Designing a nanobody against L-rhamnose mutarotase

The target, L-rhamnose mutarotase from a Chloroflexota bacterium: MKTYAQTINLQNDPDRIARYKLEHTRVWPEVLAQIKTIGIQQMKIWQVGNQLFMYLETDDDFDLKRDFGRVREDPRSVEWNRWMAEEFQERSPFATGDDWWAPMELAFDLKGALGEPTH

The starting nanobody: QVQLQESGGGLVQAGGSLRLSCVASGRTFSNNINVWFRQAPGKERKFVAAIEGGVTIYAESVKGRFTISRDNAKNTVHLQMNSLKPEDTAVYYCHSDDTIENEQYWGKGTQVTVSS

A model of the two together, with the target as the first chain:
Amino acid sequence: MKTYAQTINLQNDPDRIARYKLEHTRVWPEVLAQIKTIGIQQMKIWQVGNQLFMYLETDDDFDLKRDFGRVREDPRSVEWNRWMAEEFQERSPFATGDDWWAPMELAFDLKGALGEPTH
Amino acid sequence: QVQLQESGGGLVQAGGSLRLSCVASGRTFSNNINVWFRQAPGKERKFVAAIEGGVTIYAESVKGRFTISRDNAKNTVHLQMNSLKPEDTAVYYCHSDDTIENEQYWGKGTQVTVSS
């Protein structure tokens, strides 16, 4: 199991932020299925103000840069992602290519610091 | 411990109205996302309506007929269902997502039956 983090800001409008959260109570089944298909086992998105943090747990052979773009192999996932981007998000200045979310570097790992097996 | 209890279900003729209530005990709905889901026999649970901070969303099939509301003073969420159709027949579940504590709560459900 591998872990990743990404971040993005929402447009700083209270109603859009609330709407973004409400829409995530009814994510389209095709979007959920595609996330699982590309090798993501867990996805959690946290929010404070207009800031979002995404945590991922993935298959061992998953590579974020190589594989996350495979969500575009599903047309409904393309539509969902465009809607989220245009209606709710601000593209991160640290995002590259066609991505809107910025990948984050691991700054600290407690288990690694303790000499424990990481997974 | 939070417990959710739905009430207000029953049998109604098509075109009629029902009002569902969901009361929480133990903790308040403050800062929670509240959702109504429904499940028809042999089908998967489906989204109906949600509310957070005065903002609401609805499934397309119920928009204009159903209204979700929240009374924070009474720790209660309501679903007003008007112009009911036989396809609205289902068990209706109240759901509360405590987004600060990262805890989710479900009620046991209340049956709504709409006869033609």

The site centered on a target helix bearing Asp15, Ala18, Arg19, Lys21, Leu22, Glu23 and Thr25, with Arg26 in the following loop and Lys44 and Trp46 on a strand. Nanobody residues are numbered sequentially, without an antibody scheme. All structures and binding effects here were predicted by computer, and none was measured. Each variant was built on and compared with the best design so far, called the reference.

1. The binder received tyrosine in place of both Ile33 (CDR1), which rested against target Lys21, and Ala59 (CDR2), which grazed target Arg26. Predicted affinity diminished versus the reference. No reliable pose emerged, and the added rings may have been too bulky.

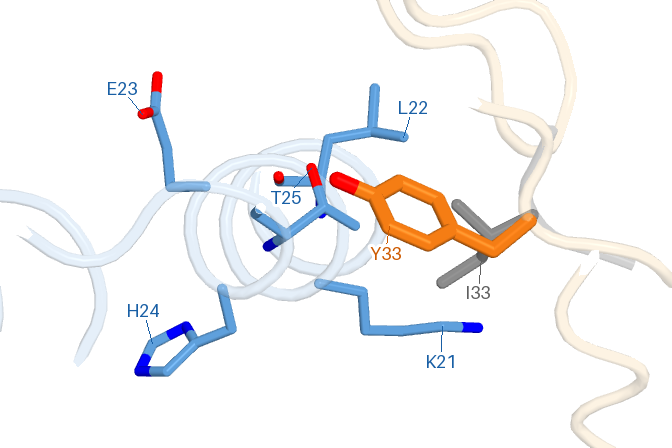
Tyrosine at binder position 33, overlaid on the reference pose near target Lys21 to Thr25, with the old side chain gray, the new orange and the target blue. Dashes in these pictures mark polar contacts in a single prediction; some don't hold up in repeat predictions, and the text doesn't count them.

2. Glutamine came in place of binder Ile33, beside target Lys21, and aspartate in place of Tyr58 (CDR2), whose backbone hydrogen-bonded to target Arg26. The variant was expected to fall short of the reference in binding. Its pose was uncertain, perhaps because both replacements gave up nonpolar surface.

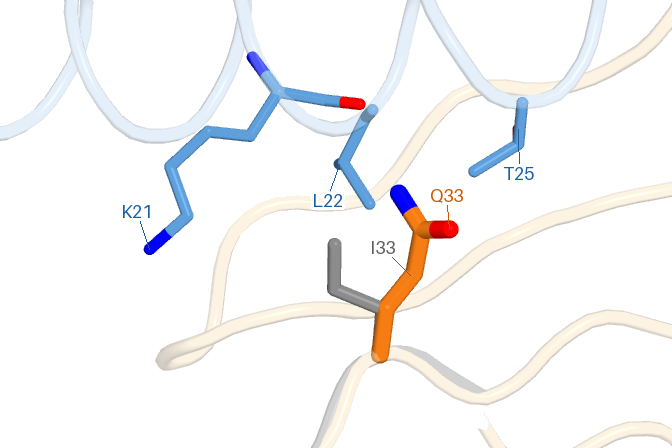
Glutamine at binder position 33, overlaid on the reference pose near target Lys21, Leu22 and Thr25.

3. Leucine stood in place of binder Ile33, and glycine in place of Val55 (CDR2), which lay against target Asp15, Ala18, Arg19 and Leu22. The modelled interaction was weakened, with no dependable pose. Glycine has no side chain and plausibly left that stretch of helix uncovered.

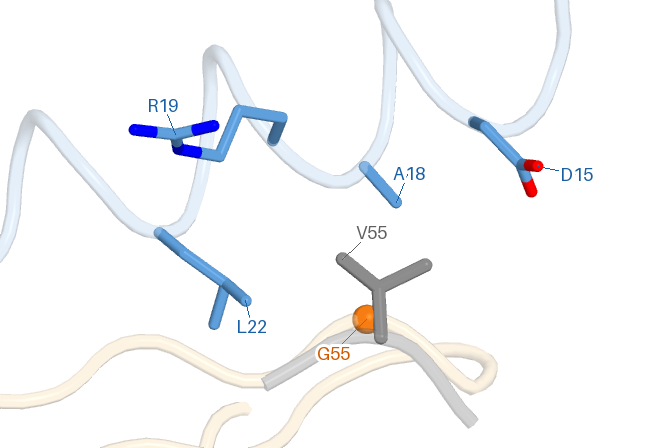
Glycine at binder position 55, overlaid on the reference pose near target Asp15, Ala18, Arg19 and Leu22.

4. Threonine in place of binder Ile33 and leucine in place of Tyr58 altered the neighbors of target Lys21 and Arg26. These replacements were expected to lower affinity, and the pose was unresolved. Threonine keeps isoleucine's branching but offers less hydrocarbon to a lysine's nonpolar stem, which may have mattered.

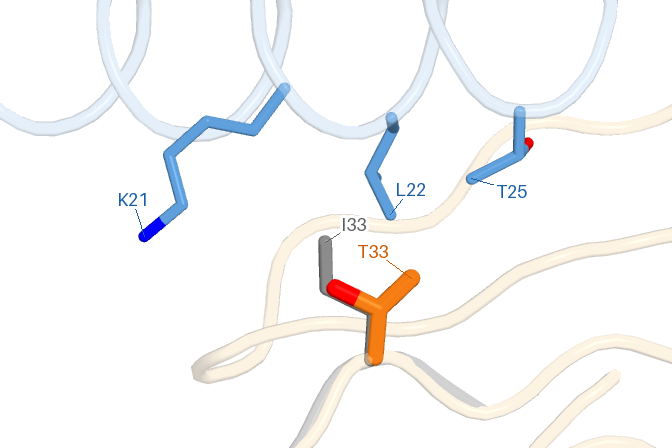
Threonine at binder position 33, overlaid on the reference pose near target Lys21, Leu22 and Thr25.

5. In CDR2, methionine came in place of Glu52, which formed a salt bridge with target Lys21 and touched Leu22. Alanine came in place of Ile57, which contacted target Arg19, Leu22, Glu23 and Arg26. Predicted affinity fell below the reference's, without a credible pose. Alanine was probably too short to span that surface.

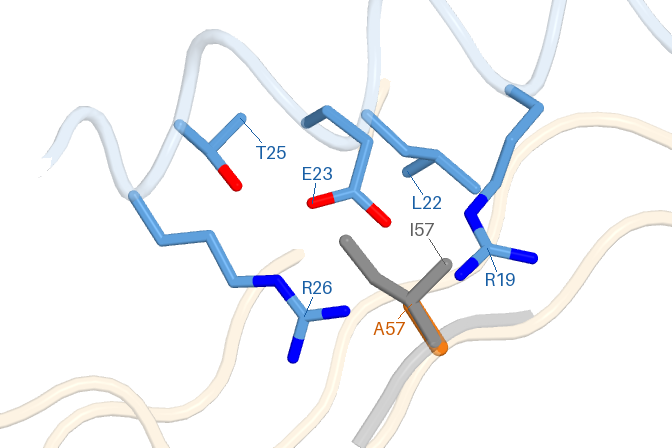
Alanine at binder position 57, with target Arg19, Leu22, Glu23, Thr25 and Arg26.

6. The binder took serine in place of Val35 (CDR1), which sat against target Thr25, and tyrosine in place of Ala50 (CDR2), which brushed target Leu22 and Thr25. Given these replacements, binding was expected to trail the reference. The nanobody could not be placed reliably; lost packing or crowding might explain this.

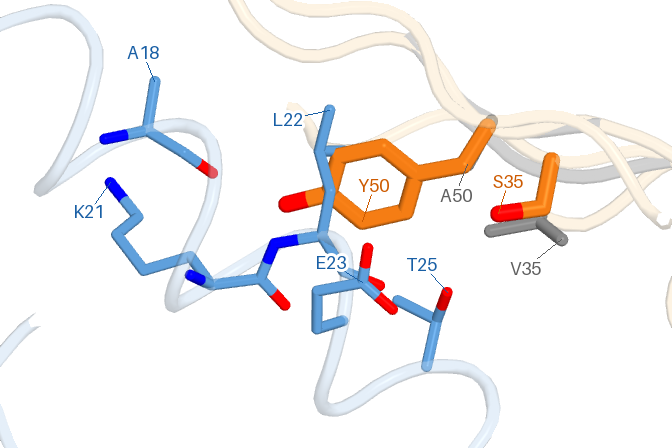
Binder Tyr50 and Ser35, overlaid on the reference pose near target Lys21, Leu22 and Thr25.

7. Tryptophan in place of binder Ala50, near target Thr25, accompanied phenylalanine in place of Val55, over target Ala18 and Leu22. In this variant the computed interaction was weakened and the pose unsettled. Large rings may have held the loop away from the helix.

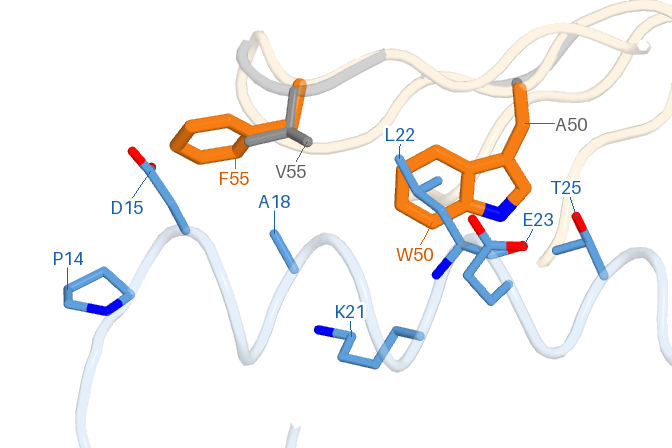
Binder Phe55 and Trp50, overlaid on the reference pose along the target from Pro14 to Thr25.

8. Leucine came in place of binder Val35, against target Thr25, and tryptophan in place of Tyr58, beside target Arg26. The pair was expected to reduce affinity. No trustworthy pose was found, suggesting that at least one position resisted enlargement even with similar chemistry.

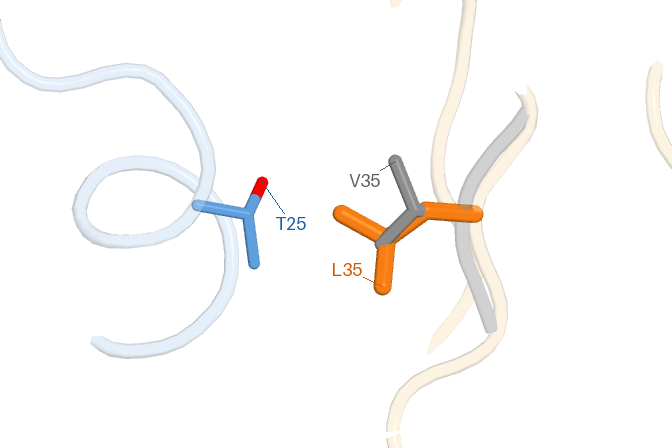
Leucine at binder position 35, overlaid on the reference pose near target Thr25.

9. Histidine stood in place of binder Ile33, on target Lys21, and serine in place of Ala50, near target Leu22 and Thr25. Predicted affinity dropped, and the pose was indeterminate. Polar groups may have been costly to bury there without hydrogen-bond partners.

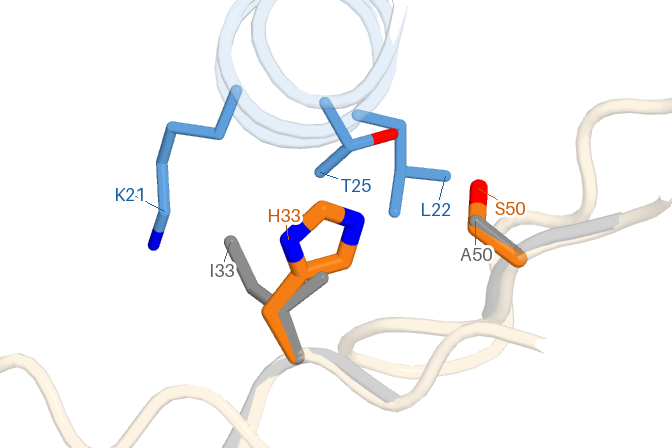
Binder His33 and Ser50, overlaid on the reference pose near target Lys21, Leu22 and Thr25.

10. Leucine in place of binder Val35 and isoleucine in place of Ala50 enlarged both neighbors of target Thr25. The variant was expected to bind less well than the reference, and it lacked a convincing pose. Space around Thr25 was perhaps limited.

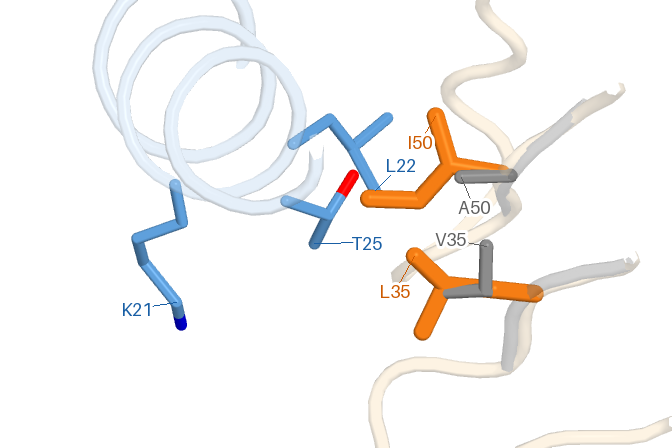
Binder Ile50 and Leu35, overlaid on the reference pose near target Lys21, Leu22 and Thr25.

11. Serine came in place of binder Thr56 (CDR2), which skimmed target Leu22, and leucine in place of Asp97 (CDR3), which had no persistent target contact. The modelled interaction was greatly strengthened, and this variant became the reference. Ser56 still only skimmed Leu22, Leu97 made no lasting contact, and binder Ile57 lost its packing against target Arg19. The contacts did not explain the gain.

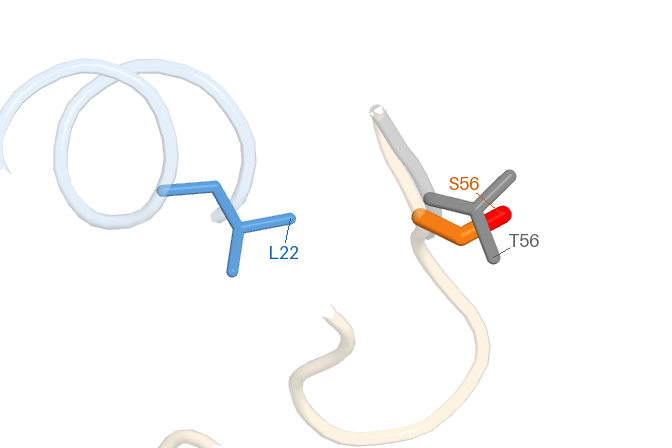
Serine at binder position 56, with target Leu22.

12. The new reference received leucine in place of Ile33, on target Lys21, and valine in place of Ile57, on target Leu22, Glu23 and Arg26. These replacements were expected to lower affinity sharply, and no firm pose resulted. Both were conservative, so exact shape seemed to matter at one position or both.

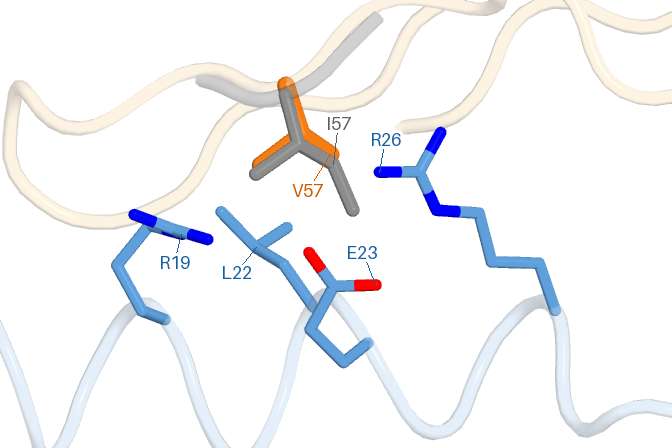
Valine at binder position 57, with target Arg19, Leu22, Glu23 and Arg26.

13. Glutamine stood in place of binder Ile33, next to target Lys21, and valine in place of Ala50, near target Leu22 and Thr25. Predicted affinity diminished greatly versus the reference. The pose was unreliable, possibly through added polarity at 33 or bulk at 50.

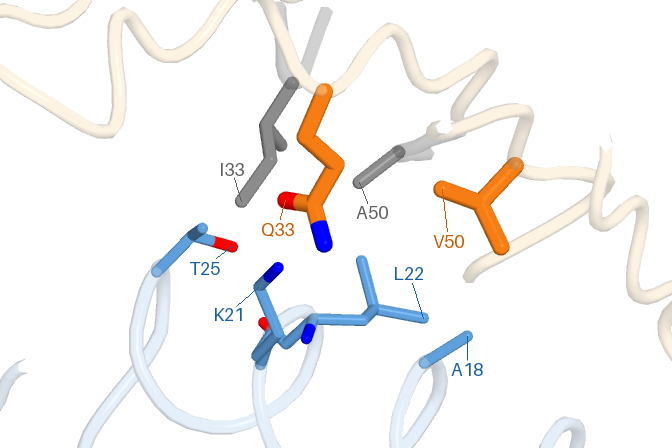
Binder Gln33 and Val50, with target Ala18, Lys21, Leu22 and Thr25.

14. Methionine came in place of binder Ile33, against target Lys21, and leucine in place of Asn102 (CDR3), which lightly touched target Trp46. The variant was expected to fall far short of the reference. Met33 reached Lys21, Leu22 and Thr25, while Leu102 held no stable contact. Broader packing evidently did not ensure a better fit, and the contacts left the size of the loss unexplained.

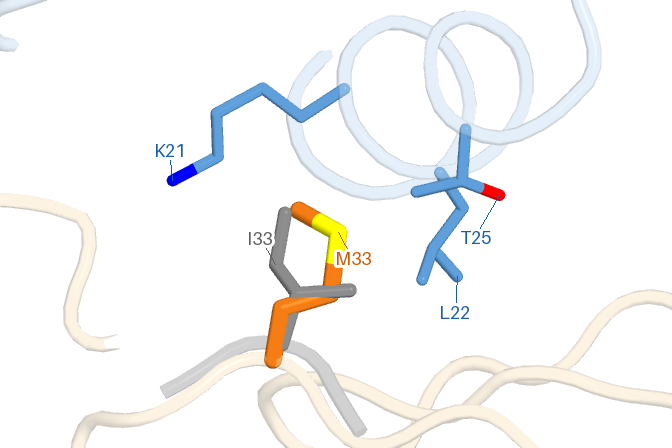
Methionine at binder position 33, with target Lys21, Leu22 and Thr25.

15. The binder took serine in place of Glu52, the salt-bridge partner of target Lys21, and isoleucine in place of Val55, then touching target Asp15, Ala18 and Leu22. The computed interaction was weakened. Ser52 kept only Leu22, and Ile55 lost Asp15, so reduced coverage of the helix was a plausible cause.

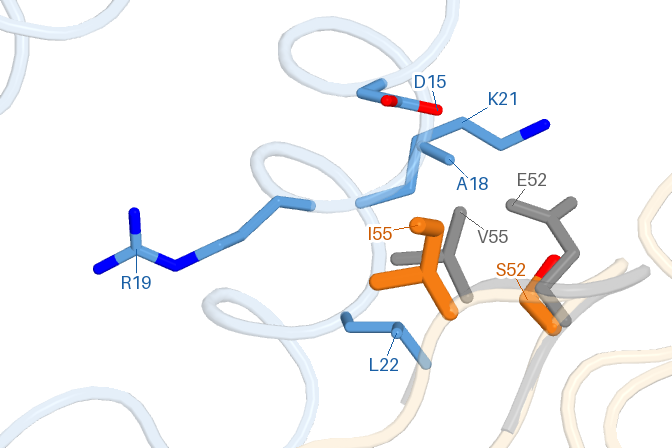
Binder Ile55 and Ser52, with target Asp15, Ala18, Arg19, Lys21 and Leu22.

16. Leucine came in place of binder Glu52, which contacted target Lys21 and Leu22, and glutamine in place of Thr99 (CDR3), which had no regular target contact. The pair was expected to raise affinity and was carried forward. Leu52 packed against Ala18, Lys21 and Leu22, while Gln99 grazed Lys21. Nonpolar packing may have outweighed the lost salt bridge, though neither replacement was tested alone. Methionine, also nonpolar, had fared worse at 52, but alongside a shortened residue 57.

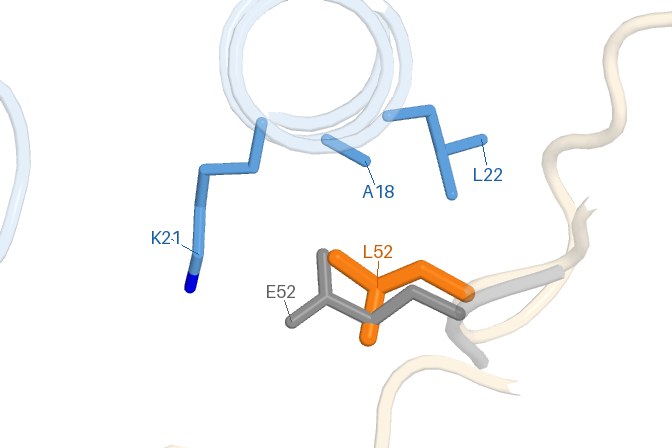
Leucine at binder position 52, with target Ala18, Lys21 and Leu22.

17. Isoleucine stood in place of binder Phe29 (CDR1), which had no sustained target contact, and alanine in place of Asn102, now brushing target Lys44. Predicted affinity improved over the reference, and both replacements were kept. Ile29 still made no steady contact, but Ala102 packed against target Trp46. A methyl group may have fitted against that ring where leucine had not, although Ile29 could have contributed indirectly.

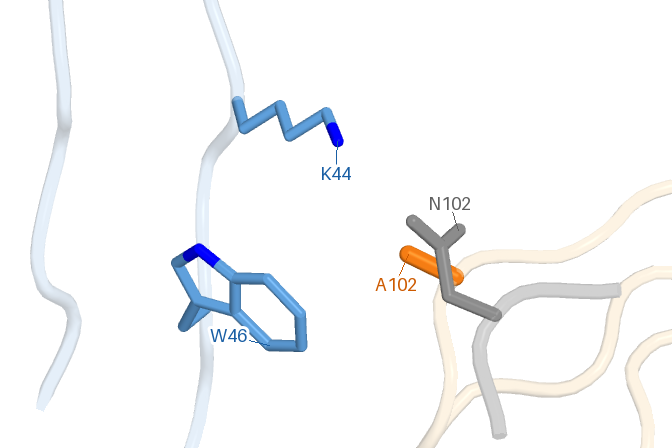
Alanine at binder position 102, with target Lys44 and Trp46.

This last variant was the best overall, with a confidently modelled interface and far better predicted binding than the start. It carried Ile29, Leu52, Ser56, Leu97, Gln99 and Ala102.

The final nanobody: QVQLQESGGGLVQAGGSLRLSCVASGRTISNNINVWFRQAPGKERKFVAAILGGVSIYAESVKGRFTISRDNAKNTVHLQMNSLKPEDTAVYYCHSLDQIEAEQYWGKGTQVTVSS

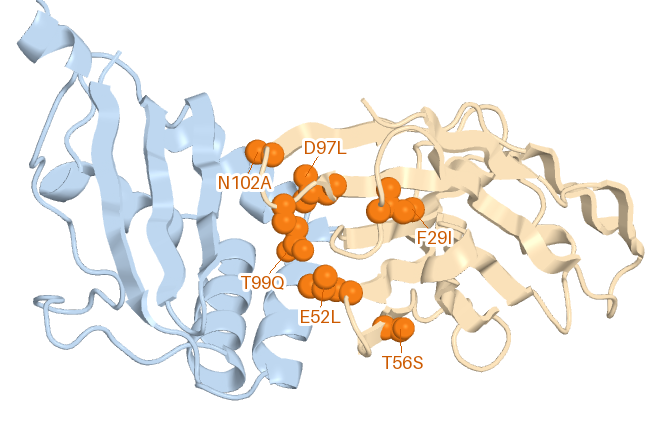
The final complex, with the target pale blue, the binder pale orange and the changed side chains as orange spheres.

The predictions favored closely fitted aliphatic side chains along the target helix: binder Ile33 on Lys21, Val35 on Thr25, Leu52 on Ala18, Lys21 and Leu22, Val55 on Asp15, Ala18, Arg19 and Leu22, and Ile57 on Leu22, Glu23 and Arg26. Binder framework residue Phe47 and the Tyr58 backbone also held target Arg26. In the final model, binder Gln99 hydrogen-bonded to target Lys21 with no salt bridge needed, and the small Ala102 met target Trp46. Binder Ser56 and Leu97 were worth keeping together, although their benefit was unexplained.

The predictions disfavored variants that enlarged binder Ala50, shortened Ile57, or replaced Ile33, Val35, Val55 or Tyr58, even conservatively. Because replacements always came in pairs, these preferences remained inferences about each position.